# Nanobody design against a PemK/MazF family toxin

The target is a bacterial PemK/MazF family toxin from a type II toxin-antitoxin system.

Target sequence: MKPGDIILIRFPFSDAISSKKRPALLLQETKLSAGLHLLTVAMITSRIENPHLKGDVLLIDWEGAKLLHPSLVRLAKIATVDHDLAEKVLGSLSDKDLKMVKKNFRLMFHEWI

Starting nanobody (VHH): QVQLQESGGGLVQPGGSLTLSCAASGYTFSTYAMGWFRQAPGKENEGVAAISTGGGYTTYADSVKGRFTISRDNAKDTVYLRMNSLKPEDTAIYYCASGNGYWAFSDNWDYWGQGTQVTVSS

Co-folded model of the target and the binder:
């Protein structure tokens, strides 16, 4: 797996309920020599009717990314999870959508990068 | 109220073909993904094929790839499963499902049909 991949993960959200399997955008894979293996991911949601969070990216090529519904990447909802929560790679963002994610990521973190 | 009605099942010889249809009503069909599932006697329900809301992405179980084709007609609120090169192991009750799911064979399917029997036997 690599940055730009869409992965199926068990996402432990703040409500502490038994997790559901959700698609997420892989932003970074971190492997350390002590056996630590982490994934930094951004949420993907098909609830696109109200995409009002800063950094939201409505995907143009969601079918090419092997998603079943129109979807967006929510860059305001980034998490770091254990690699063991990843079940499989579903697909990857198109170059066009990846370019927009990179742009919005830079805009969100402008004060740092 | 949402209804999904399968049709087109039946008895067919090995190597034969069938096309299943699933007519949907009571909701906005074009905004939901559609899937076909099957359950053989004594076995768990398994995903067979799924199709995105617009029809531009399809996915299949490995056991049916190259033999089965899912399609949809959003003007007729209908999804199809064309089954070629049928094998005895394809014998099952086939269900169509409609959902706001993210990927093919997840647990996010909201509506289910009653099923249609497909029997592949000499």
């Amino acid at each position: 797996m690599k940055p730009g991949d869409i992965i199926l993960i068990r996402f432990p959200f703040s409500d502490a309920i038994s997790s559901k399997k959700r698609p997420a955008l892989l932003l970074q894979e971190t492997k350390l020599s002590a056996g630590l293996h982490l994934l930094t991911v951004a949420m993907i949601t098909s609830r696109i009717e109200n995409p009002h969070l800063k950094g939201d990216v409505l995907l143009i090529d969601w079918e090419g990314a092997k998603l079943l519904h129109p979807s967006l990447v929510r860059l305001a909802k980034i998490a770091t999870v254990d690699h063991d929560l990843a079940e499989k790679v579903l697909g990857s963002l198109s170059d066009k959508d990846l370019k927009m994610v990179k742009k919005n990521f830079r805009l969100m973190f402008h004060e740092w990068i | 109220q949402v209804q999904l009605q399968e049709s087109g099942g039946g008895l067919v010889q090995p190597g034969g073909s069938l096309t299943l249809s699933c007519a949907a009503s009571g909701y906005t069909f074009s905004t939901y993904a559609m899937g076909w599932f099957r359950q053989a006697p004594g076995k768990e329900n398994e995903g067979v094929a799924a199709i995105s809301t617009g029809g531009g992405y399809t996915t299949y179980a490995d056991s049916v790839k190259g033999r089965f084709t899912i399609s949809r007609d959003n003007a007729k609120d209908t999804v199809y499963l064309r089954m070629n090169s049928l094998k005895p192991e394809d014998t099952a009750i086939y269900y169509c499902a409609s959902g706001n799911g993210y990927w093919a064979f997840s647990d996010n399917w909201d509506y289910w049909g009653q099923g249609t029997q497909v029997t592949v036997s000499s």

The site on the toxin comprised the Lys66–Pro70 loop, neighboring Ser71, helical Trp62 and Glu63, and a mostly strand surface formed by Leu8, Lys20–Pro23, Ile44–Ser46 and Leu90. Numbering is sequential along each chain and follows no antibody scheme.

Structures and outcomes alike were computed, with nothing measured in the lab. Every edit was made in the nanobody, and each design was compared with the parent sequence, meaning the best one up to that point.

## 1. Tyr102His + Trp103Thr

This CDR3 pair left predicted binding about unchanged and was not kept. Tyr102 had packed against target Arg22, Pro23 and Ser46. Histidine gave up Arg22 but reached Ile44 and Thr45 and hydrogen-bonded to Ser46 and the Leu68 backbone. Trp103 had covered target Leu8, Lys21 and Leu90, whereas threonine only grazed that area. Gains at one position may have offset losses at the other.

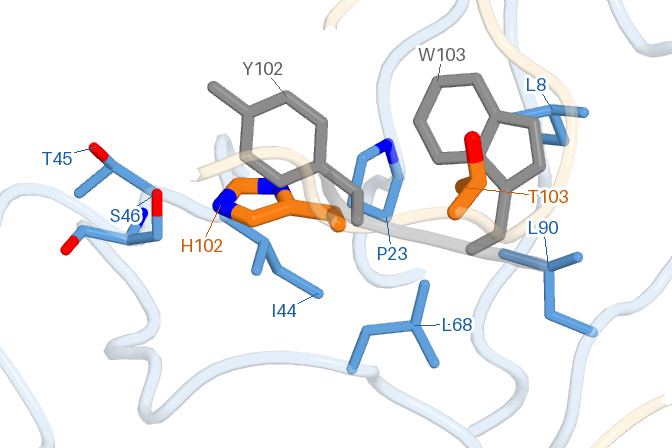
Tyr102His + Trp103Thr near target Leu8, Pro23, Ser46 and Leu68, with old side chains gray, new ones orange and target residues blue. Here and below, any dashes link polar atoms that lie close in one sampled model; some don't hold up in repeat predictions, and the text doesn't count them.

## 2. Ile51Met

Ile51Met was predicted to impair binding and was dropped. This CDR2 isoleucine had only brushed target Leu68, and the variant could not be placed reliably. So marginal a contact does not explain the loss.

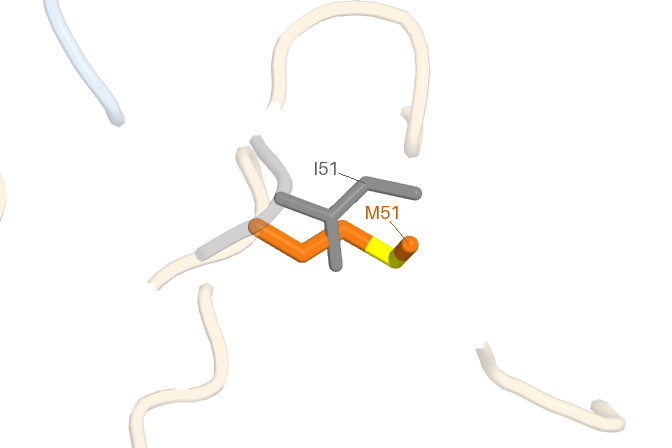
Ile51Met, with no target residue close enough to be drawn.

## 3. Thr31Gly + Ala33Ile

These CDR1 edits brought a large predicted loss and were discarded. Thr31 had hardly touched target His69, while Ala33 lay against Leu68 and His69 and hydrogen-bonded to the latter through its backbone. No dependable complex emerged. Isoleucine may have crowded the target loop, though glycine could also have loosened CDR1.

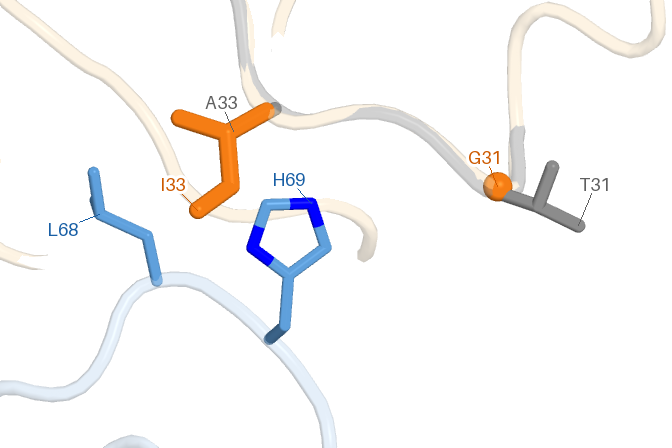
Thr31Gly + Ala33Ile laid onto the parent's pose, beside target Leu68 and His69.

## 4. Trp109Asp

Trp109Asp was computed to be strongly unfavorable and was not retained. The CDR3 tryptophan had rested on target Leu68, and with aspartate the binding mode became uncertain. A small, charged side chain was probably a poor substitute for a broad ring covering a hydrophobic leucine.

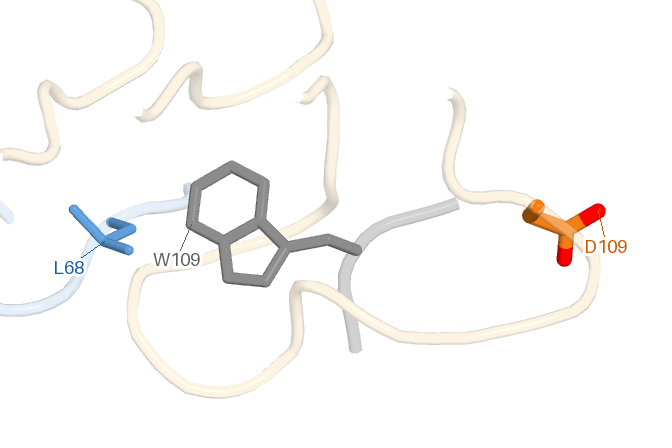
Trp109Asp overlaid on the parent's pose, next to target Leu68.

## 5. Tyr57Glu

Tyr57Glu was predicted to impair binding severely, so the parent sequence stood. In CDR2, Tyr57 had lain across target Glu63, Lys66 and Leu68, and the variant had no reliable placement. Losing the ring's packing surface was a likely cause, perhaps compounded by repulsion from Glu63.

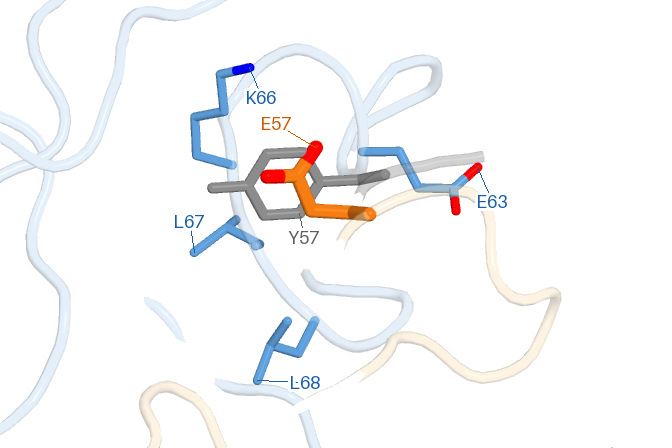
Tyr57Glu with target Glu63, Lys66, Leu67 and Leu68.

## 6. Asn108Asp

Asn108Asp gave a predicted gain and entered the parent sequence. This CDR3 position only skimmed target Lys20, both before and after. Elsewhere, binder Ala50 lost its packing on target Leu68, and binder Trp103 came away from target Leu90. The contacts do not account for the gain, although a negative charge near a lysine could help even at a distance.

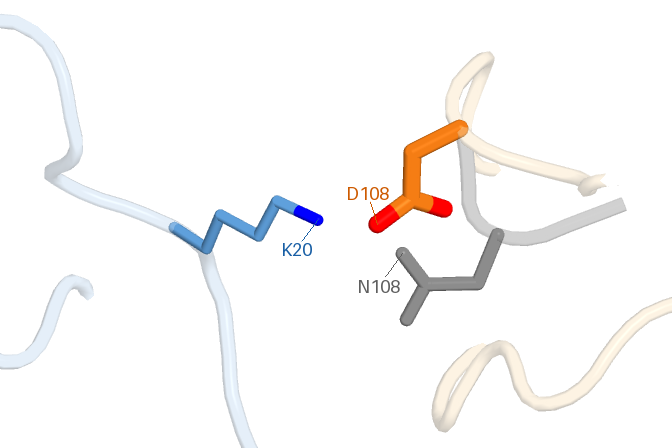
Asn108Asp and target Lys20.

## 7. Thr53Asn + Tyr57Arg

A large predicted loss followed this CDR2 pair, which was set aside. Thr53 had made a backbone-to-backbone hydrogen bond with target Leu68 and packed against His69, while Tyr57 covered Glu63, Lys66 and Leu68. The variant's position on the toxin was unresolved. With glutamate already unfavorable at 57, the missing ring may have mattered more than charge, but Asn53 could share the blame.

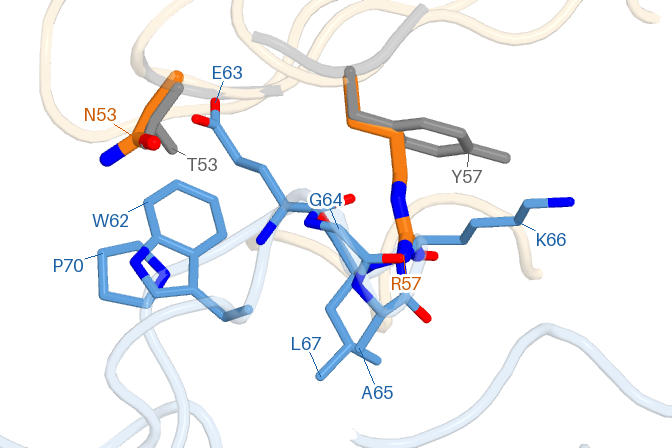
Thr53Asn + Tyr57Arg laid onto the parent's pose, near target Trp62, Glu63, Lys66 and Pro70.

## 8. Ala33Pro + Tyr57Thr

Together these edits were computed to be highly unfavorable, and neither was kept. Ala33 and Tyr57 had both pressed on target Leu68, and no trustworthy arrangement remained. Proline restricts the backbone and lacks an amide hydrogen, while threonine is much smaller than tyrosine. Either could have disturbed the fit around the target loop.

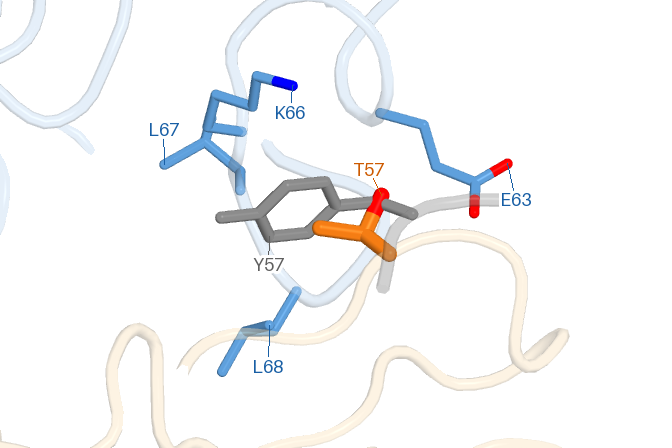
The Tyr57Thr edit beside target Glu63, Lys66, Leu67 and Leu68.

## 9. Gly101Ile

Gly101Ile was predicted to improve binding and was carried forward. In CDR3, the glycine's backbone hydrogen bond to target His69 gave way to only glancing contact with Leu68 and His69. Binder Ala33 and Gly99 also lost their bonds to His69. However, binder Ala50 returned to target Leu68, and binder Tyr102 packed on target Ile44 and hydrogen-bonded to its backbone. The benefit was probably indirect, with isoleucine restraining CDR3 and repositioning its neighbors.

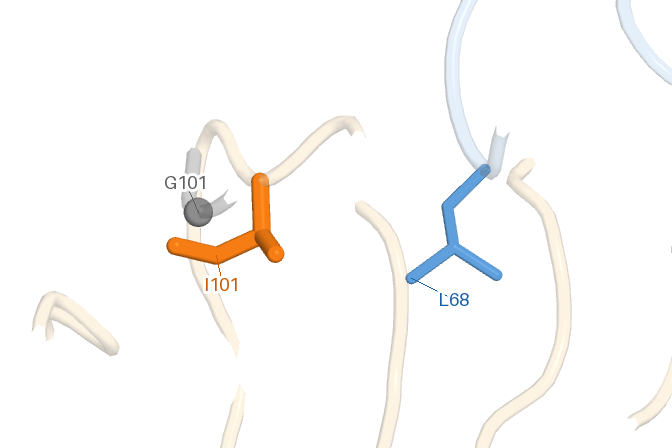
Gly101Ile next to target Leu68.

## 10. Trp103Tyr

The result of Trp103Tyr was a predicted loss, so tryptophan stayed. It had packed on target Leu8, Lys21 and Pro23, and tyrosine exchanged Lys21 for Leu90. New packing of binder Thr53 on target Pro70 and binder Asn100 on target His69 did not compensate. The larger ring may have suited this patch better, although design 1 showed that it could be lost without net cost alongside His102.

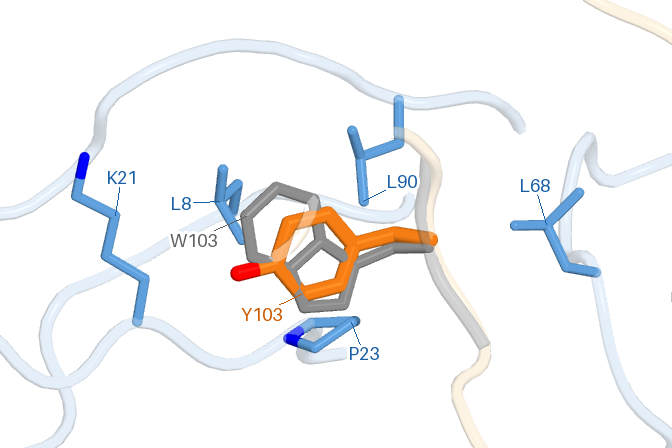
Trp103Tyr among target Leu8, Lys21, Pro23, Leu68 and Leu90.

## 11. Ser52Gly + Trp103Asp

This pair was predicted to impair binding greatly and was dropped. In CDR2, Ser52 had hydrogen-bonded to target Glu63 and packed on Leu68, whereas glycine only brushed Leu68. Asp103 stayed on target Leu8 and formed a salt bridge with Lys88, but left Lys21 and Pro23. Binder Tyr102 also traded target Ile44 for a hydrogen bond to Ser46. The new polar contacts apparently could not replace the hydroxyl and the ring, whose separate contributions remained unknown.

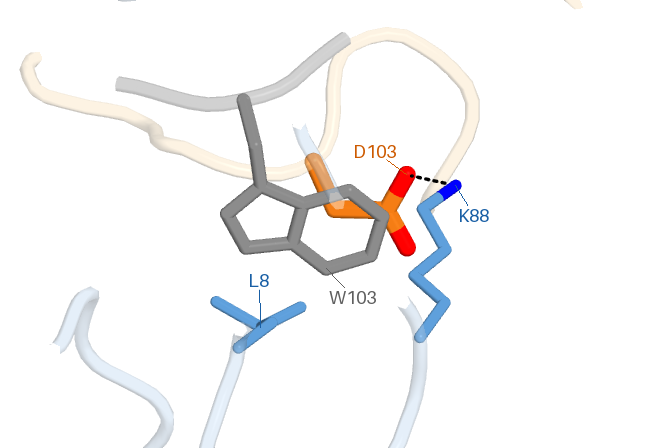
Trp103Asp near target Leu8 and Lys88, with the old binder laid onto the new pose.

## 12. Thr31Arg + Tyr102Asp

This combination was computed to be favorable, and both edits joined the parent sequence. Arg31 kept the backbone hydrogen bond to target His69 that Thr31 had by then acquired. Asp102 gave up tyrosine's contacts with target Ile44, Thr45 and His69, but retained Pro23, Ser46 and the Leu68 backbone bond and added a salt bridge with Arg22. Binder Trp103 also gained a hydrogen bond to the target's Lys21 backbone. Charge pairing with Arg22 is a plausible explanation, though neither edit was tested alone.

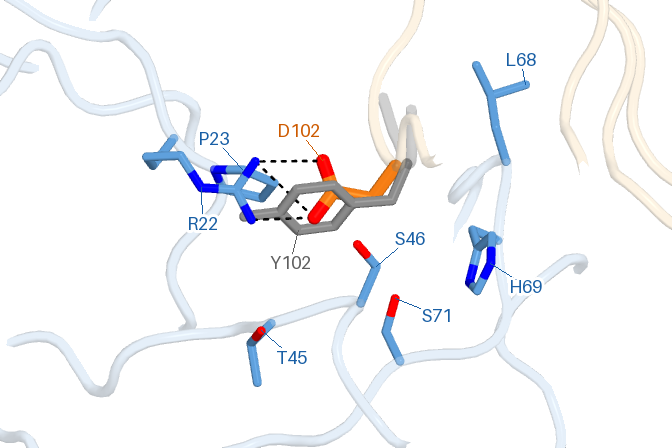
The Tyr102Asp edit with target Arg22, Pro23, Ser46 and Leu68.

## 13. Ile51Trp + Asp102Ser

These edits produced a large predicted loss and were not adopted. Ile51 had grazed target Leu68, and tryptophan made no consistent contact. Ser102 kept the Leu68 backbone bond and hydrogen-bonded to target Ser46 and Ser71, but lost the Arg22 salt bridge. Meanwhile, binder Ser52 and Tyr57 stopped packing on target Glu63. Since methionine at 51 had also been unfavorable, a disturbed CDR2 may have contributed along with the missing charge.

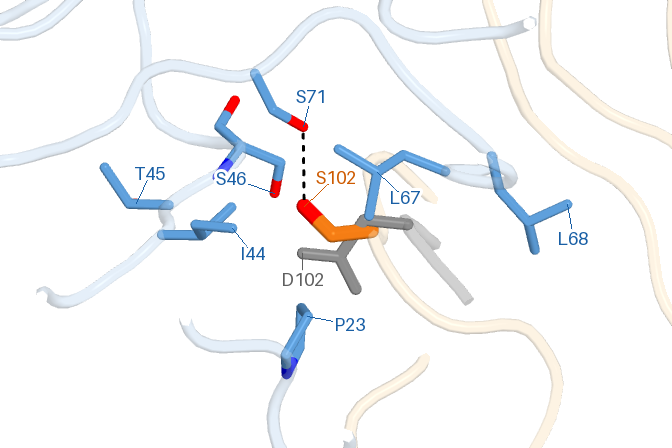
The Asp102Ser edit near target Pro23, Ser46, Leu68 and Ser71.

## 14. Gly55Lys

Gly55Lys was computed to be very unfavorable and was discarded. The CDR2 glycine had sat at the fringe of target Glu63, and despite the complementary charge, the lysine variant had no credible placement. The contacts offer little explanation, but the turn may have needed glycine's backbone freedom.

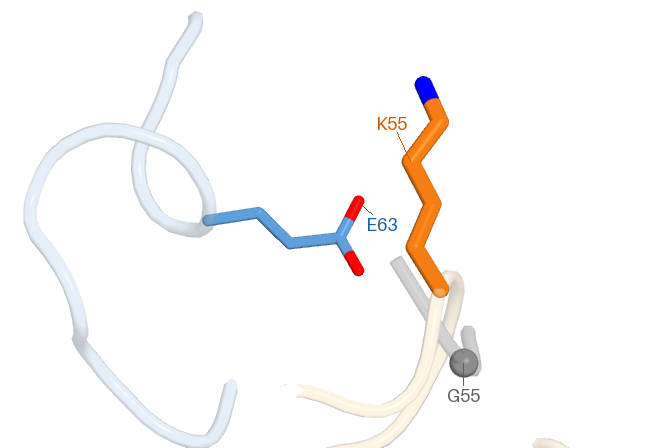
Gly55Lys beside target Glu63.

## 15. Thr53Ser + Asn100Asp

Although chemically modest, this pair was predicted to impair binding sharply, and the parent sequence was retained. Thr53 had bonded to the target's Leu68 backbone and packed on His69 and Pro70. In CDR3, Asn100 had hydrogen-bonded to target Ser46 and leaned on His69. The variant's binding mode was uncertain. Losing threonine's methyl group or turning a neutral amide into a charge could each have been responsible.

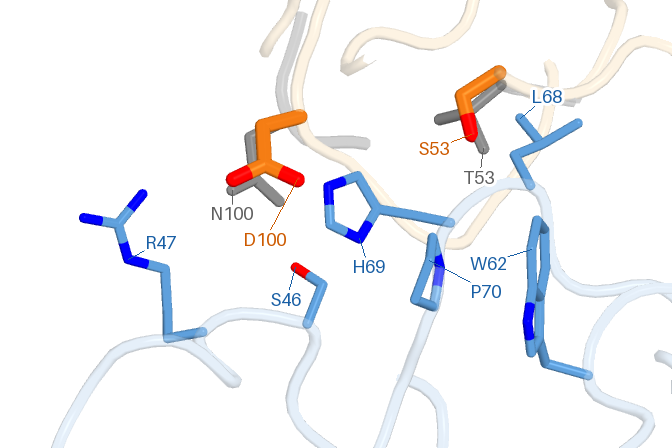
Thr53Ser + Asn100Asp overlaid on the parent's pose, near target Ser46, Leu68, His69 and Pro70.

## 16. Ser52Val

Ser52Val led to a large predicted loss and was not kept. Serine had fitted against target Glu63 and Leu68, hydrogen-bonding to the glutamate, and the variant could not be positioned reliably. Valine, like glycine in design 11, lacks a hydroxyl, which suggests that this bond mattered.

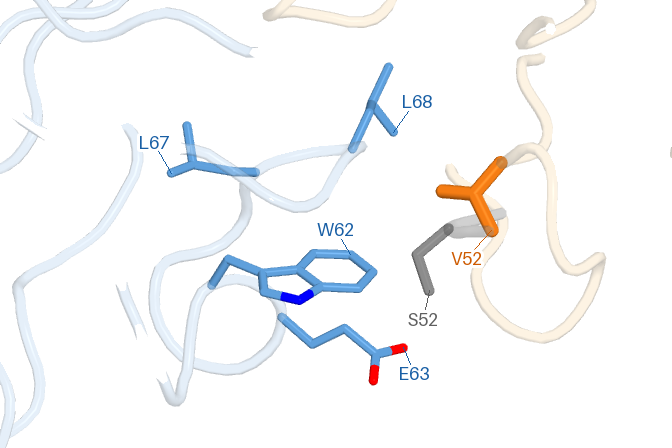
Ser52Val with target Trp62, Glu63, Leu67 and Leu68.

## What the predictions favored

The best sequence was design 12, which carried Thr31Arg + Gly101Ile + Tyr102Asp + Asn108Asp. It was predicted to bind far better than the starting nanobody, with a confidently modelled interface.

Final sequence: QVQLQESGGGLVQPGGSLTLSCAASGYTFSRYAMGWFRQAPGKENEGVAAISTGGGYTTYADSVKGRFTISRDNAKDTVYLRMNSLKPEDTAIYYCASGNIDWAFSDDWDYWGQGTQVTVSS

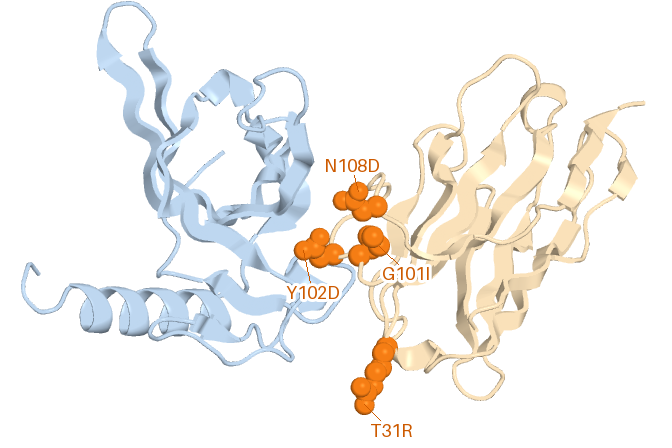
The final complex, with the target pale blue, the binder pale orange and side chains that differ from the start as orange spheres.

The predictions favored a snug fit around target Leu68, provided by small binder residues at 33 and 50, aromatic Tyr57 and Trp109, and backbone bonds from 53 and 102. Target Glu63 was best met by the hydroxyl of binder Ser52, and the Leu8, Lys21 and Pro23 patch by binder Trp103. Binder Thr53 and Asn100 packed on target His69, though they were only ever changed alongside other edits.

The gains all involved CDR3. Isoleucine was preferred to glycine at binder position 101, and in the final model binder Asp102 and Asp108 formed salt bridges with target Arg22 and Lys20. Binder Arg31 bonded through its backbone, so the value of its side chain remained unclear.

The predictions argued against removing the rings at binder positions 57 and 109 or the hydroxyl at 52 and, less certainly, against enlarging Ala33. Every design that altered CDR2 was a predicted loss, even at Ile51 and Gly55, which scarcely met the target.